# Exploring a minibinder for a Nostoc addiction module antitoxin

The target is an addiction module antitoxin from Nostoc, possibly a single domain of it.

Target sequence: MSEQPFIQVEAAPTFNRNLRTLAKKYRSIRSDIQPVIEQLERGDLPGDRISGISYEIFKLRVRNSNIQKGKSGGYRLIYYLKTAKGIILLTIYTKSEQGDITADELTSIIADYEQHAAREDEDVKNNSSTELL

Starting binder: DVMLAQAHLRYPRRIVTNPRAWEAYHRALTRIVLFNDDPEVIIRLIRGANREFLRGLTPEEARRARRALRDLVRRIRERHQ

A model of the two together, with the target as the first chain:
Amino acid sequence: MSEQPFIQVEAAPTFNRNLRTLAKKYRSIRSDIQPVIEQLERGDLPGDRISGISYEIFKLRVRNSNIQKGKSGGYRLIYYLKTAKGIILLTIYTKSEQGDITADELTSIIADYEQHAAREDEDVKNNSSTELL
Amino acid sequence: DVMLAQAHLRYPRRIVTNPRAWEAYHRALTRIVLFNDDPEVIIRLIRGANREFLRGLTPEEARRARRALRDLVRRIRERHQ
């Protein structure tokens, strides 16, 4: 049997910002999402696909170990299956914030990610140029 | 920092022929940049992960990977000055 394929998991700037903000309130958020990252890297695609958008995007509930059992406030983690081997973590928020994320917001998050990725790739290429004569 | 690490990872992928070494490095860096806030902690942990990565590389690949790491460290520090 062939080994499970390696899946690259990256994060959009929006995901990173929201994660850091939530971490100030919920100290265990990083340990709560670590098993999800491991699932994604194995090629497991948990959660429900979001309809009404052309991108292959999934919404996953993640237990928030910092809140009382039975209380509202679990995390919603949104990820984008960009390629067969590439996943982008788009955003994370709590259910207690009450907002369902819209297709327009997700499109904006993806556009922002693509712009940052292109800029950083250009910067790396410029700084990693071969030695001048 | 997360975008810097991701750009850094794409560069070594192009110069490395050992995909398992690169995949292990990718997993380590993803966790490092997502799970740590202090740039000096991030740099220290990336250096440790890079040492393991270099062990799976040819000497030429390792020289290139070391250069790429030095550039990444400099850029992380500049963004946190």

Every structure and outcome here is a computer's prediction, not a laboratory measurement.

## Round 1

What does W22F/R31A/F35Y do to the starting binder, our first reference? Trp22 rests on target Phe6 and Gln8, Arg31 forms a salt bridge with target Glu41, and Phe35 packs against target Arg30, Ile33 and Ile37.

The variant is predicted to bind far worse, with no reliable placement on the target. Alanine cannot keep the salt bridge, and tyrosine's hydroxyl may suit the isoleucines poorly.

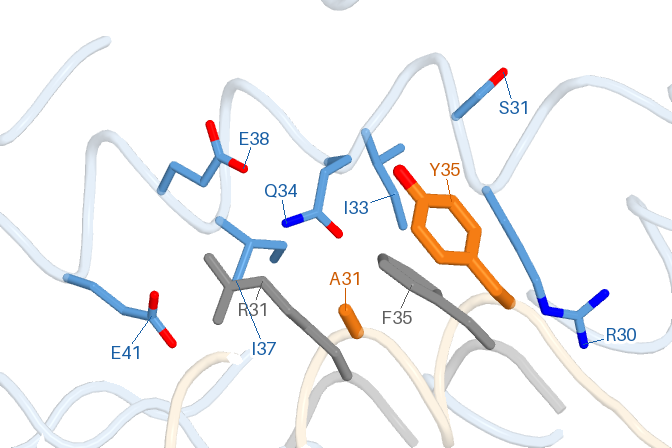
F35Y and R31A near target Arg30, Ile33, Ile37 and Glu41, with old side chains gray, new ones orange and target residues blue. Throughout, dashed lines are the polar contacts of just the one model drawn; some don't hold up in repeat predictions, and the text doesn't count them.

## Round 2

How does R20N/L34W/F35T fare? Binder Arg20 grazes target Glu3, Leu34 packs on target Phe15 and Leu19, and neighboring Phe35 covers the target's isoleucines.

Predicted binding is far worse, and the binder's position becomes uncertain. Tryptophan may crowd this hydrophobic patch, while small, polar threonine would leave part of it uncovered.

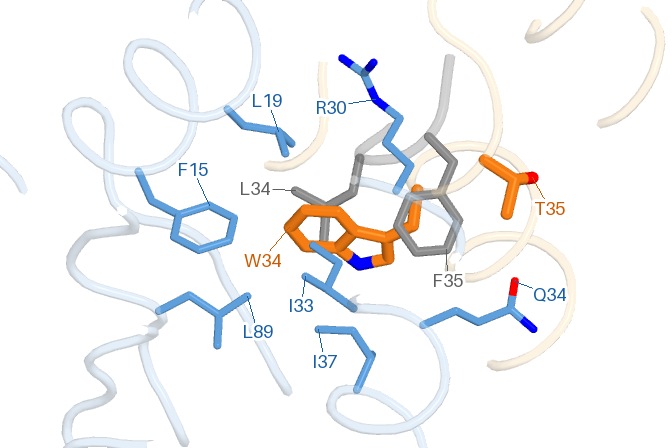
L34W and F35T beside target Phe15, Leu19, Ile33 and Ile37.

## Round 3

What follows from A7L/R10N in the binder's first helix? Ala7 sits against target Glu120, and Arg10 makes salt bridges with target Glu10 and Asp121.

This design is expected to bind far worse, and no dependable complex emerges. Asparagine lacks arginine's charge and reach, and leucine may need more room than alanine's site offers.

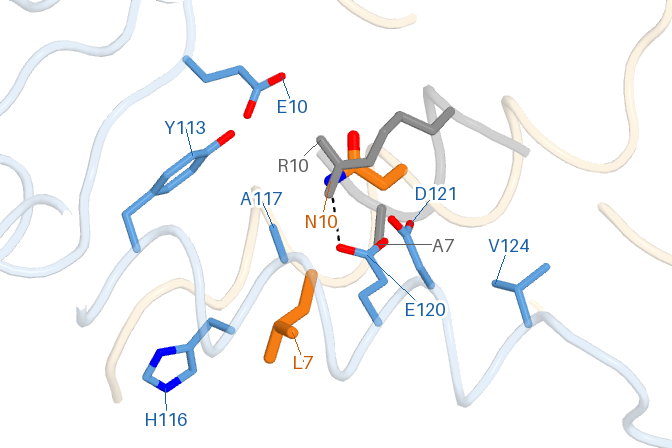
R10N and A7L with target Glu10, Glu120 and Asp121.

## Round 4

Where does Q6F/E23Q lead? Binder Gln6 lies against target Glu10 and hydrogen-bonds to the backbone of target Ala11, while binder Glu23 rests on target Phe6.

It is predicted to bind far worse, without a trustworthy pose. Phenylalanine's side chain cannot make that hydrogen bond, a plausible cost, though Gln23 may contribute too.

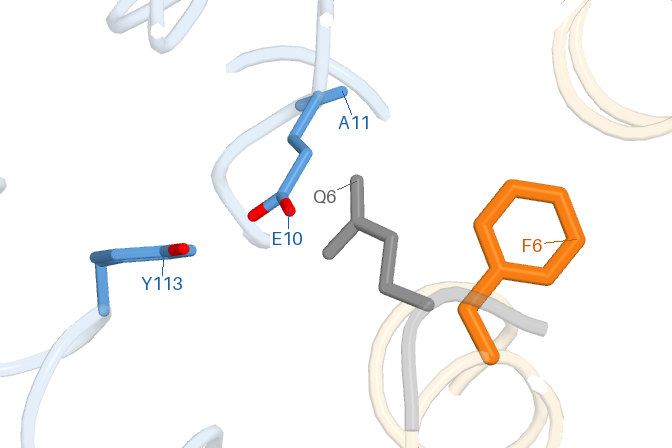
Q6F, overlaid on the reference pose, near target Glu10 and Ala11.

## Round 5

What about R20Y/E23I, in the second helix? Binder Arg20 only brushes target Glu3, and Glu23 leans on target Phe6.

Modelled binding is far worse, and the arrangement is unresolved. These modest contacts do not explain so large a loss. Replacing charged residues with greasier ones might unsettle the helix itself.

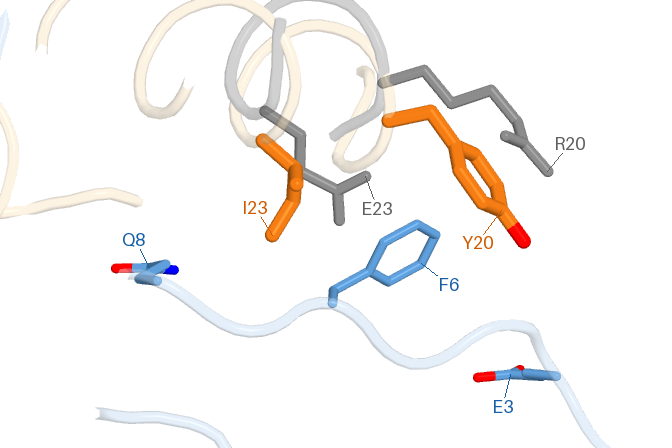
E23I and R20Y near target Glu3, Phe6 and Gln8.

## Round 6

What is the effect of W22L/N36Q? Binder Trp22 covers target Phe6 and Gln8, and Asn36, in a loop, is linked to target Arg20 by a backbone hydrogen bond.

The variant is predicted to bind worse and has no convincing pose. Leucine gives up the aromatic ring, and glutamine may favor a different loop shape than asparagine.

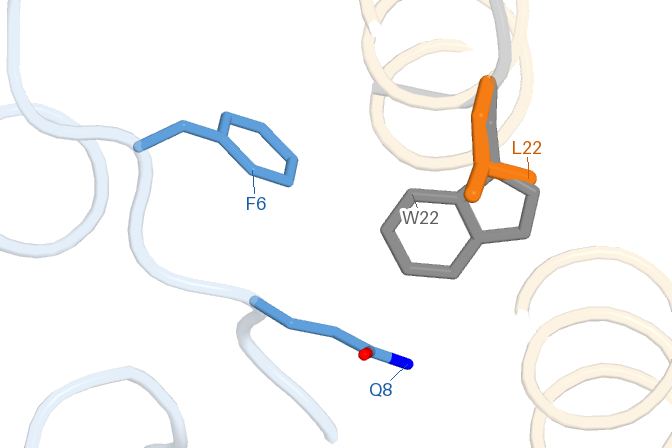
W22L beside target Phe6 and Gln8.

## Round 7

How does the binder respond to M3L/V33A? Met3 nestles among target Pro13, Tyr113, His116 and Ala117, and Val33 has a backbone hydrogen bond with target Arg20.

The prediction is far worse binding, with the docking left uncertain. Branched leucine may fit less well than flexible methionine. Alanine keeps the backbone atoms but could weaken local packing.

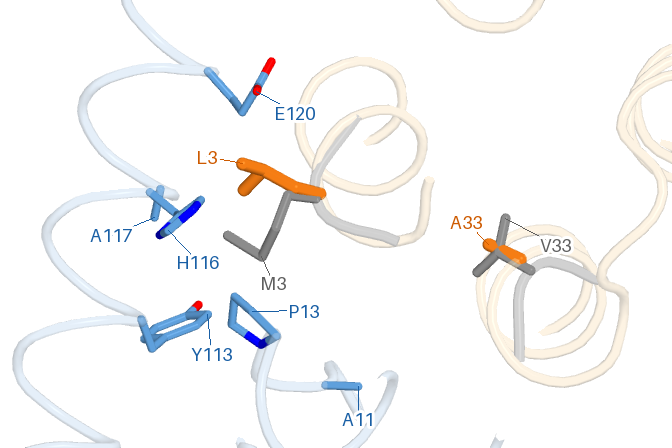
M3L and V33A, superimposed on the reference pose, with target Pro13, Tyr113, His116 and Ala117.

## Round 8

What comes of Y11F/E23Q/R75K? Binder Tyr11 touches target Val124, Glu23 touches target Phe6, and Arg75 forms salt bridges with target Glu120 and Asp123.

Conservative as they look, these substitutions are predicted to make binding far worse, leaving no reliable complex. Lysine keeps the charge but may span the acidic residues less well than arginine's broad tip.

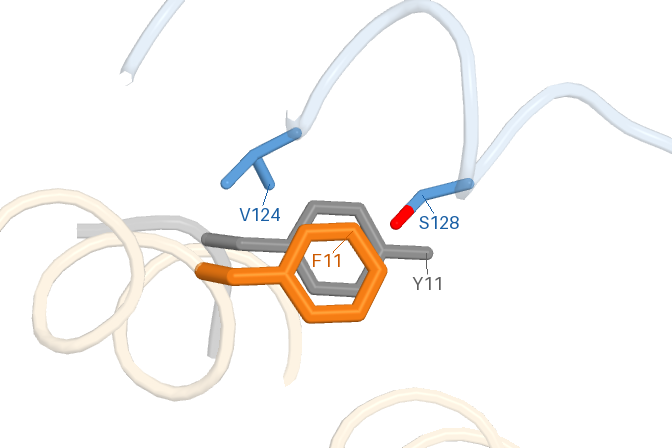
Y11F, placed on the reference pose, near target Val124 and Ser128.

## Round 9

What happens with R31Q/V33Q/F35Y? Binder Arg31 pairs with target Glu41, Val33 has its backbone link to target Arg20, and Phe35 lies on target Arg30, Ile33 and Ile37.

The design is expected to bind far worse, and its placement is unclear. As in round 1, the salt bridge is removed while Phe35 gains a hydroxyl, so their effects cannot be separated.

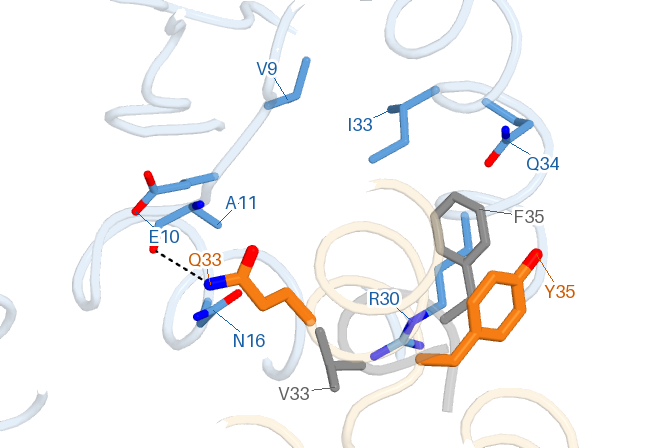
F35Y and V33Q with target Asn16, Arg30, Ile33 and Gln34.

## Round 10

What does D71S do? Asp71, in the binder's fourth helix, packs against target Asn127.

The variant is predicted to bind better and becomes the reference. Ser71 only skims target Asn127 and Glu131. Binder Arg75 now reaches target Asn127 and Arg79 adds a salt bridge to target Asp123, although Leu4 leaves target Glu120. Removing a negative charge beside this acidic target helix probably eases repulsion.

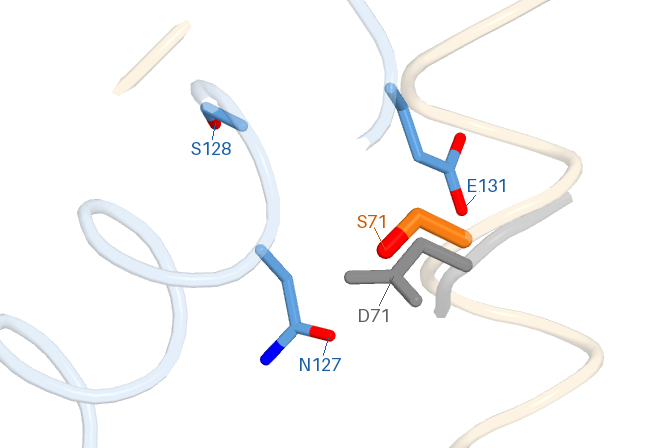
D71S near target Asn127, Ser128 and Glu131.

## Round 11

How does Y11F/F35I/R79Y compare? In the reference, binder Tyr11 contacts target Val124, Phe35 contacts target Arg30 and Ile33, and Arg79 pairs with target Glu120 and Asp123.

Computed binding is far worse, with no credible pose. Tyrosine cannot replace Arg79's salt bridges, and isoleucine, though hydrophobic, may not fill the space of Phe35's flat ring.

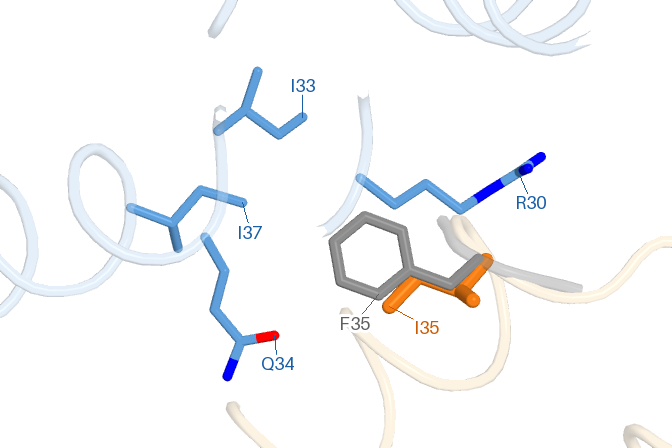
F35I, overlaid on the reference pose, with target Arg30, Ile33, Gln34 and Ile37.

## Round 12

What results from V2I/A62R? Binder Val2 packs on target Asn16, while Ala62, in the fourth helix, has no lasting contact with the target.

The pair is predicted to bind worse. Ile2 keeps target Asn16 and adds Ala11, while Arg62 stays clear of the target. The contacts do not explain the decline, which might be an indirect effect of Arg62.

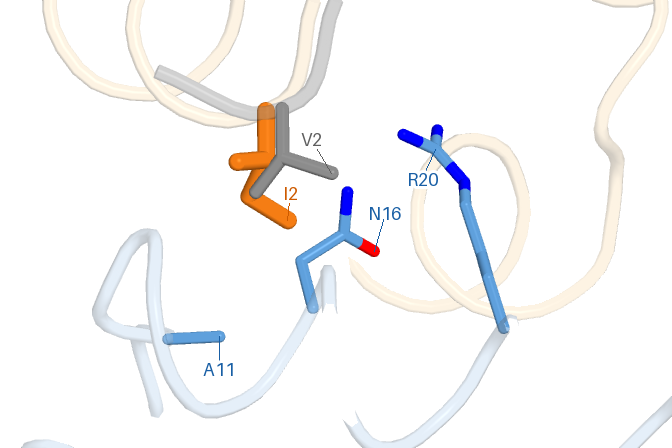
V2I near target Ala11, Asn16 and Arg20.

## Round 13

What does H8Y do by itself? His8, in the binder's first helix, lightly touches target Val124.

Predicted binding is worse. Tyr8 finds no steady partner, although binder Leu4 regains target Glu120. In this setting, the larger ring apparently fails to settle against the target.

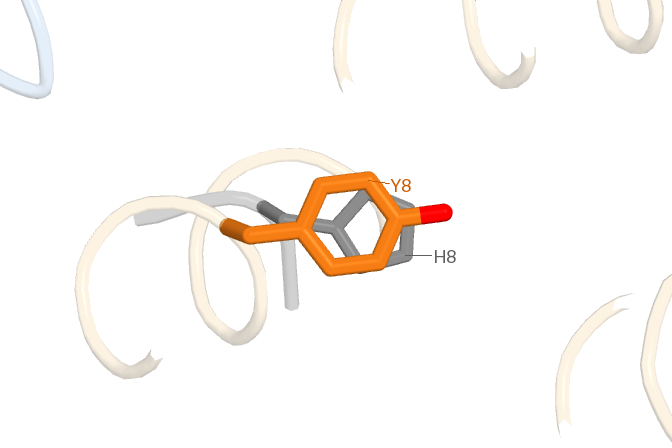
H8Y, with no target residue near enough to be drawn.

## Round 14

What changes with V2I/P12L/W22Y? Binder Val2 rests on target Asn16, while neither Pro12 nor Trp22 holds a steady target contact in the current reference.

This design is predicted to bind far better and takes over as the reference. Tyr22 hydrogen-bonds to target Gln8, Ile2 adds target Ala11, and Leu12 stays off the target. Binder Arg75 loses target Asn127, and Arg79 loses target Asp123.

The new hydrogen bond may help, and replacing proline could steady the first helix. No substitution can take sole credit, and Ile2 made the same contacts in round 12 without an overall gain.

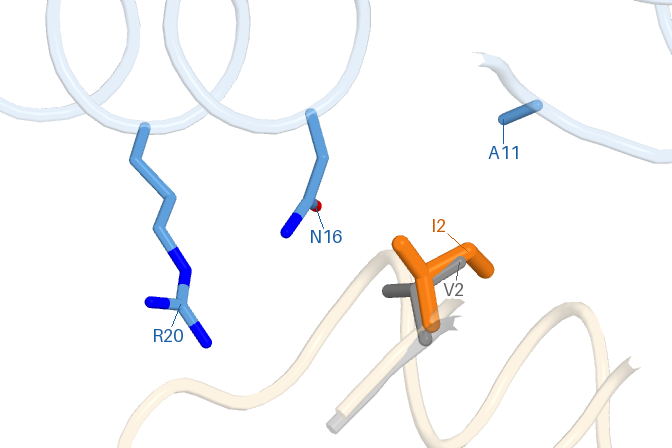
V2I beside target Ala11, Asn16 and Arg20.

## Round 15

How does H8Y/I76Y play out? Binder His8 still grazes target Val124, and Ile76, in the fourth helix, has no regular target contact.

The variant is predicted to bind better and is carried forward. Tyr8 now packs on target Val124, while Tyr76 makes no steady contact. Binder Leu34 gains target Asn16 and Phe35 gains target Ile37. Against that, binder Ile2 loses target Ala11, Arg13 loses target Gln8, and Asp1 comes near the like-charged target Glu120.

Since H8Y alone was unfavorable in round 13, Tyr76 or the round 14 substitutions may help seat its ring.

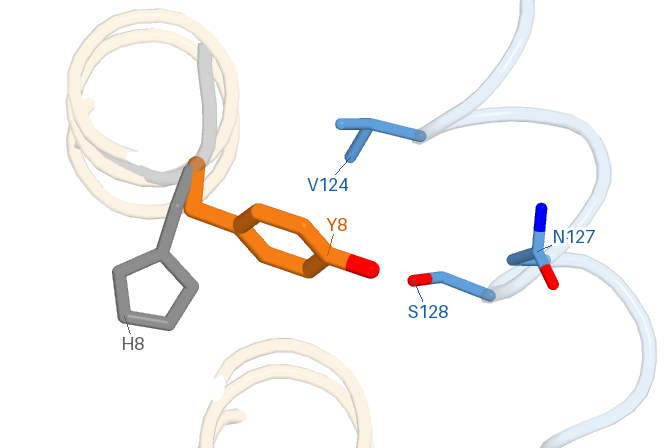
H8Y with target Val124, Asn127 and Ser128.

## Round 16

What does Y22F/R27Y bring? Binder Tyr22 now only brushes target Gln8, while Arg27 packs on target Phe6 and Glu41 and forms a salt bridge with the latter.

The design is predicted to bind worse, so the reference stands. Phe22 grazes target Phe6 and Gln8, and Tyr27 hydrogen-bonds to target Glu38. Binder Arg13 gains a hydrogen bond to target Gln8, but His26 loses one to the backbone of target Val9. The new bonds probably do not make up for this and the missing salt bridge.

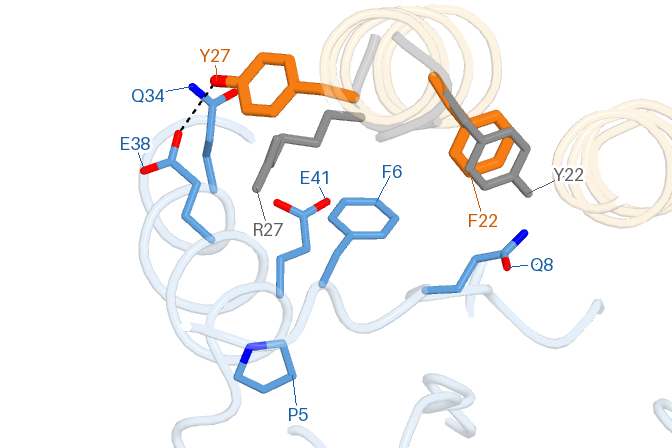
R27Y and Y22F near target Phe6, Gln8, Glu38 and Glu41.

## The resulting design

The best design is that of round 15, carrying V2I/H8Y/P12L/W22Y/D71S/I76Y. It is predicted to bind far better than the starting binder, with a confidently modelled interface.

Final binder: DIMLAQAYLRYLRRIVTNPRAYEAYHRALTRIVLFNDDPEVIIRLIRGANREFLRGLTPEEARRARRALRSLVRRYRERHQ

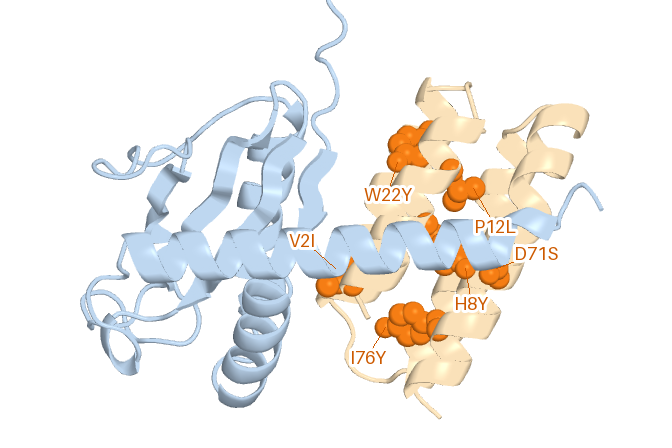
The whole final complex, with the target pale blue, the binder pale orange and side chains that differ from the start as orange spheres.

## What this target wants

The predictions favor preserving the binder's hydrophobic anchors: flexible Met3 by target Pro13 and Tyr113, Leu34 on target Phe15 and Leu19, and aromatic Phe35 on target Ile33 and Ile37. They also favor tyrosines at binder positions 8 and 11 against target Val124, though Tyr8 depends on its surroundings.

Around these anchors, the favored design matches charges. Binder Arg10 meets target Glu10 and Asp121, Arg27 and Arg31 meet target Glu41, and Arg75 and Arg79 face the acidic patch around target Glu120. Binder Asp37 pairs with target Arg20 and Arg30. Small, neutral serine suits binder position 71, and polar Gln6 and His26 hydrogen-bond to the backbone of the target's strand. Tyr22 and Leu12 belong to the largest predicted gain, although their shares are unknown.

The predictions argue against reshaping the anchors, removing the salt-bridging arginines, replacing Glu23 or keeping an acid at binder position 71. Apart from position 71, these cautions rest on combined substitutions, so they say more about regions than about single residues.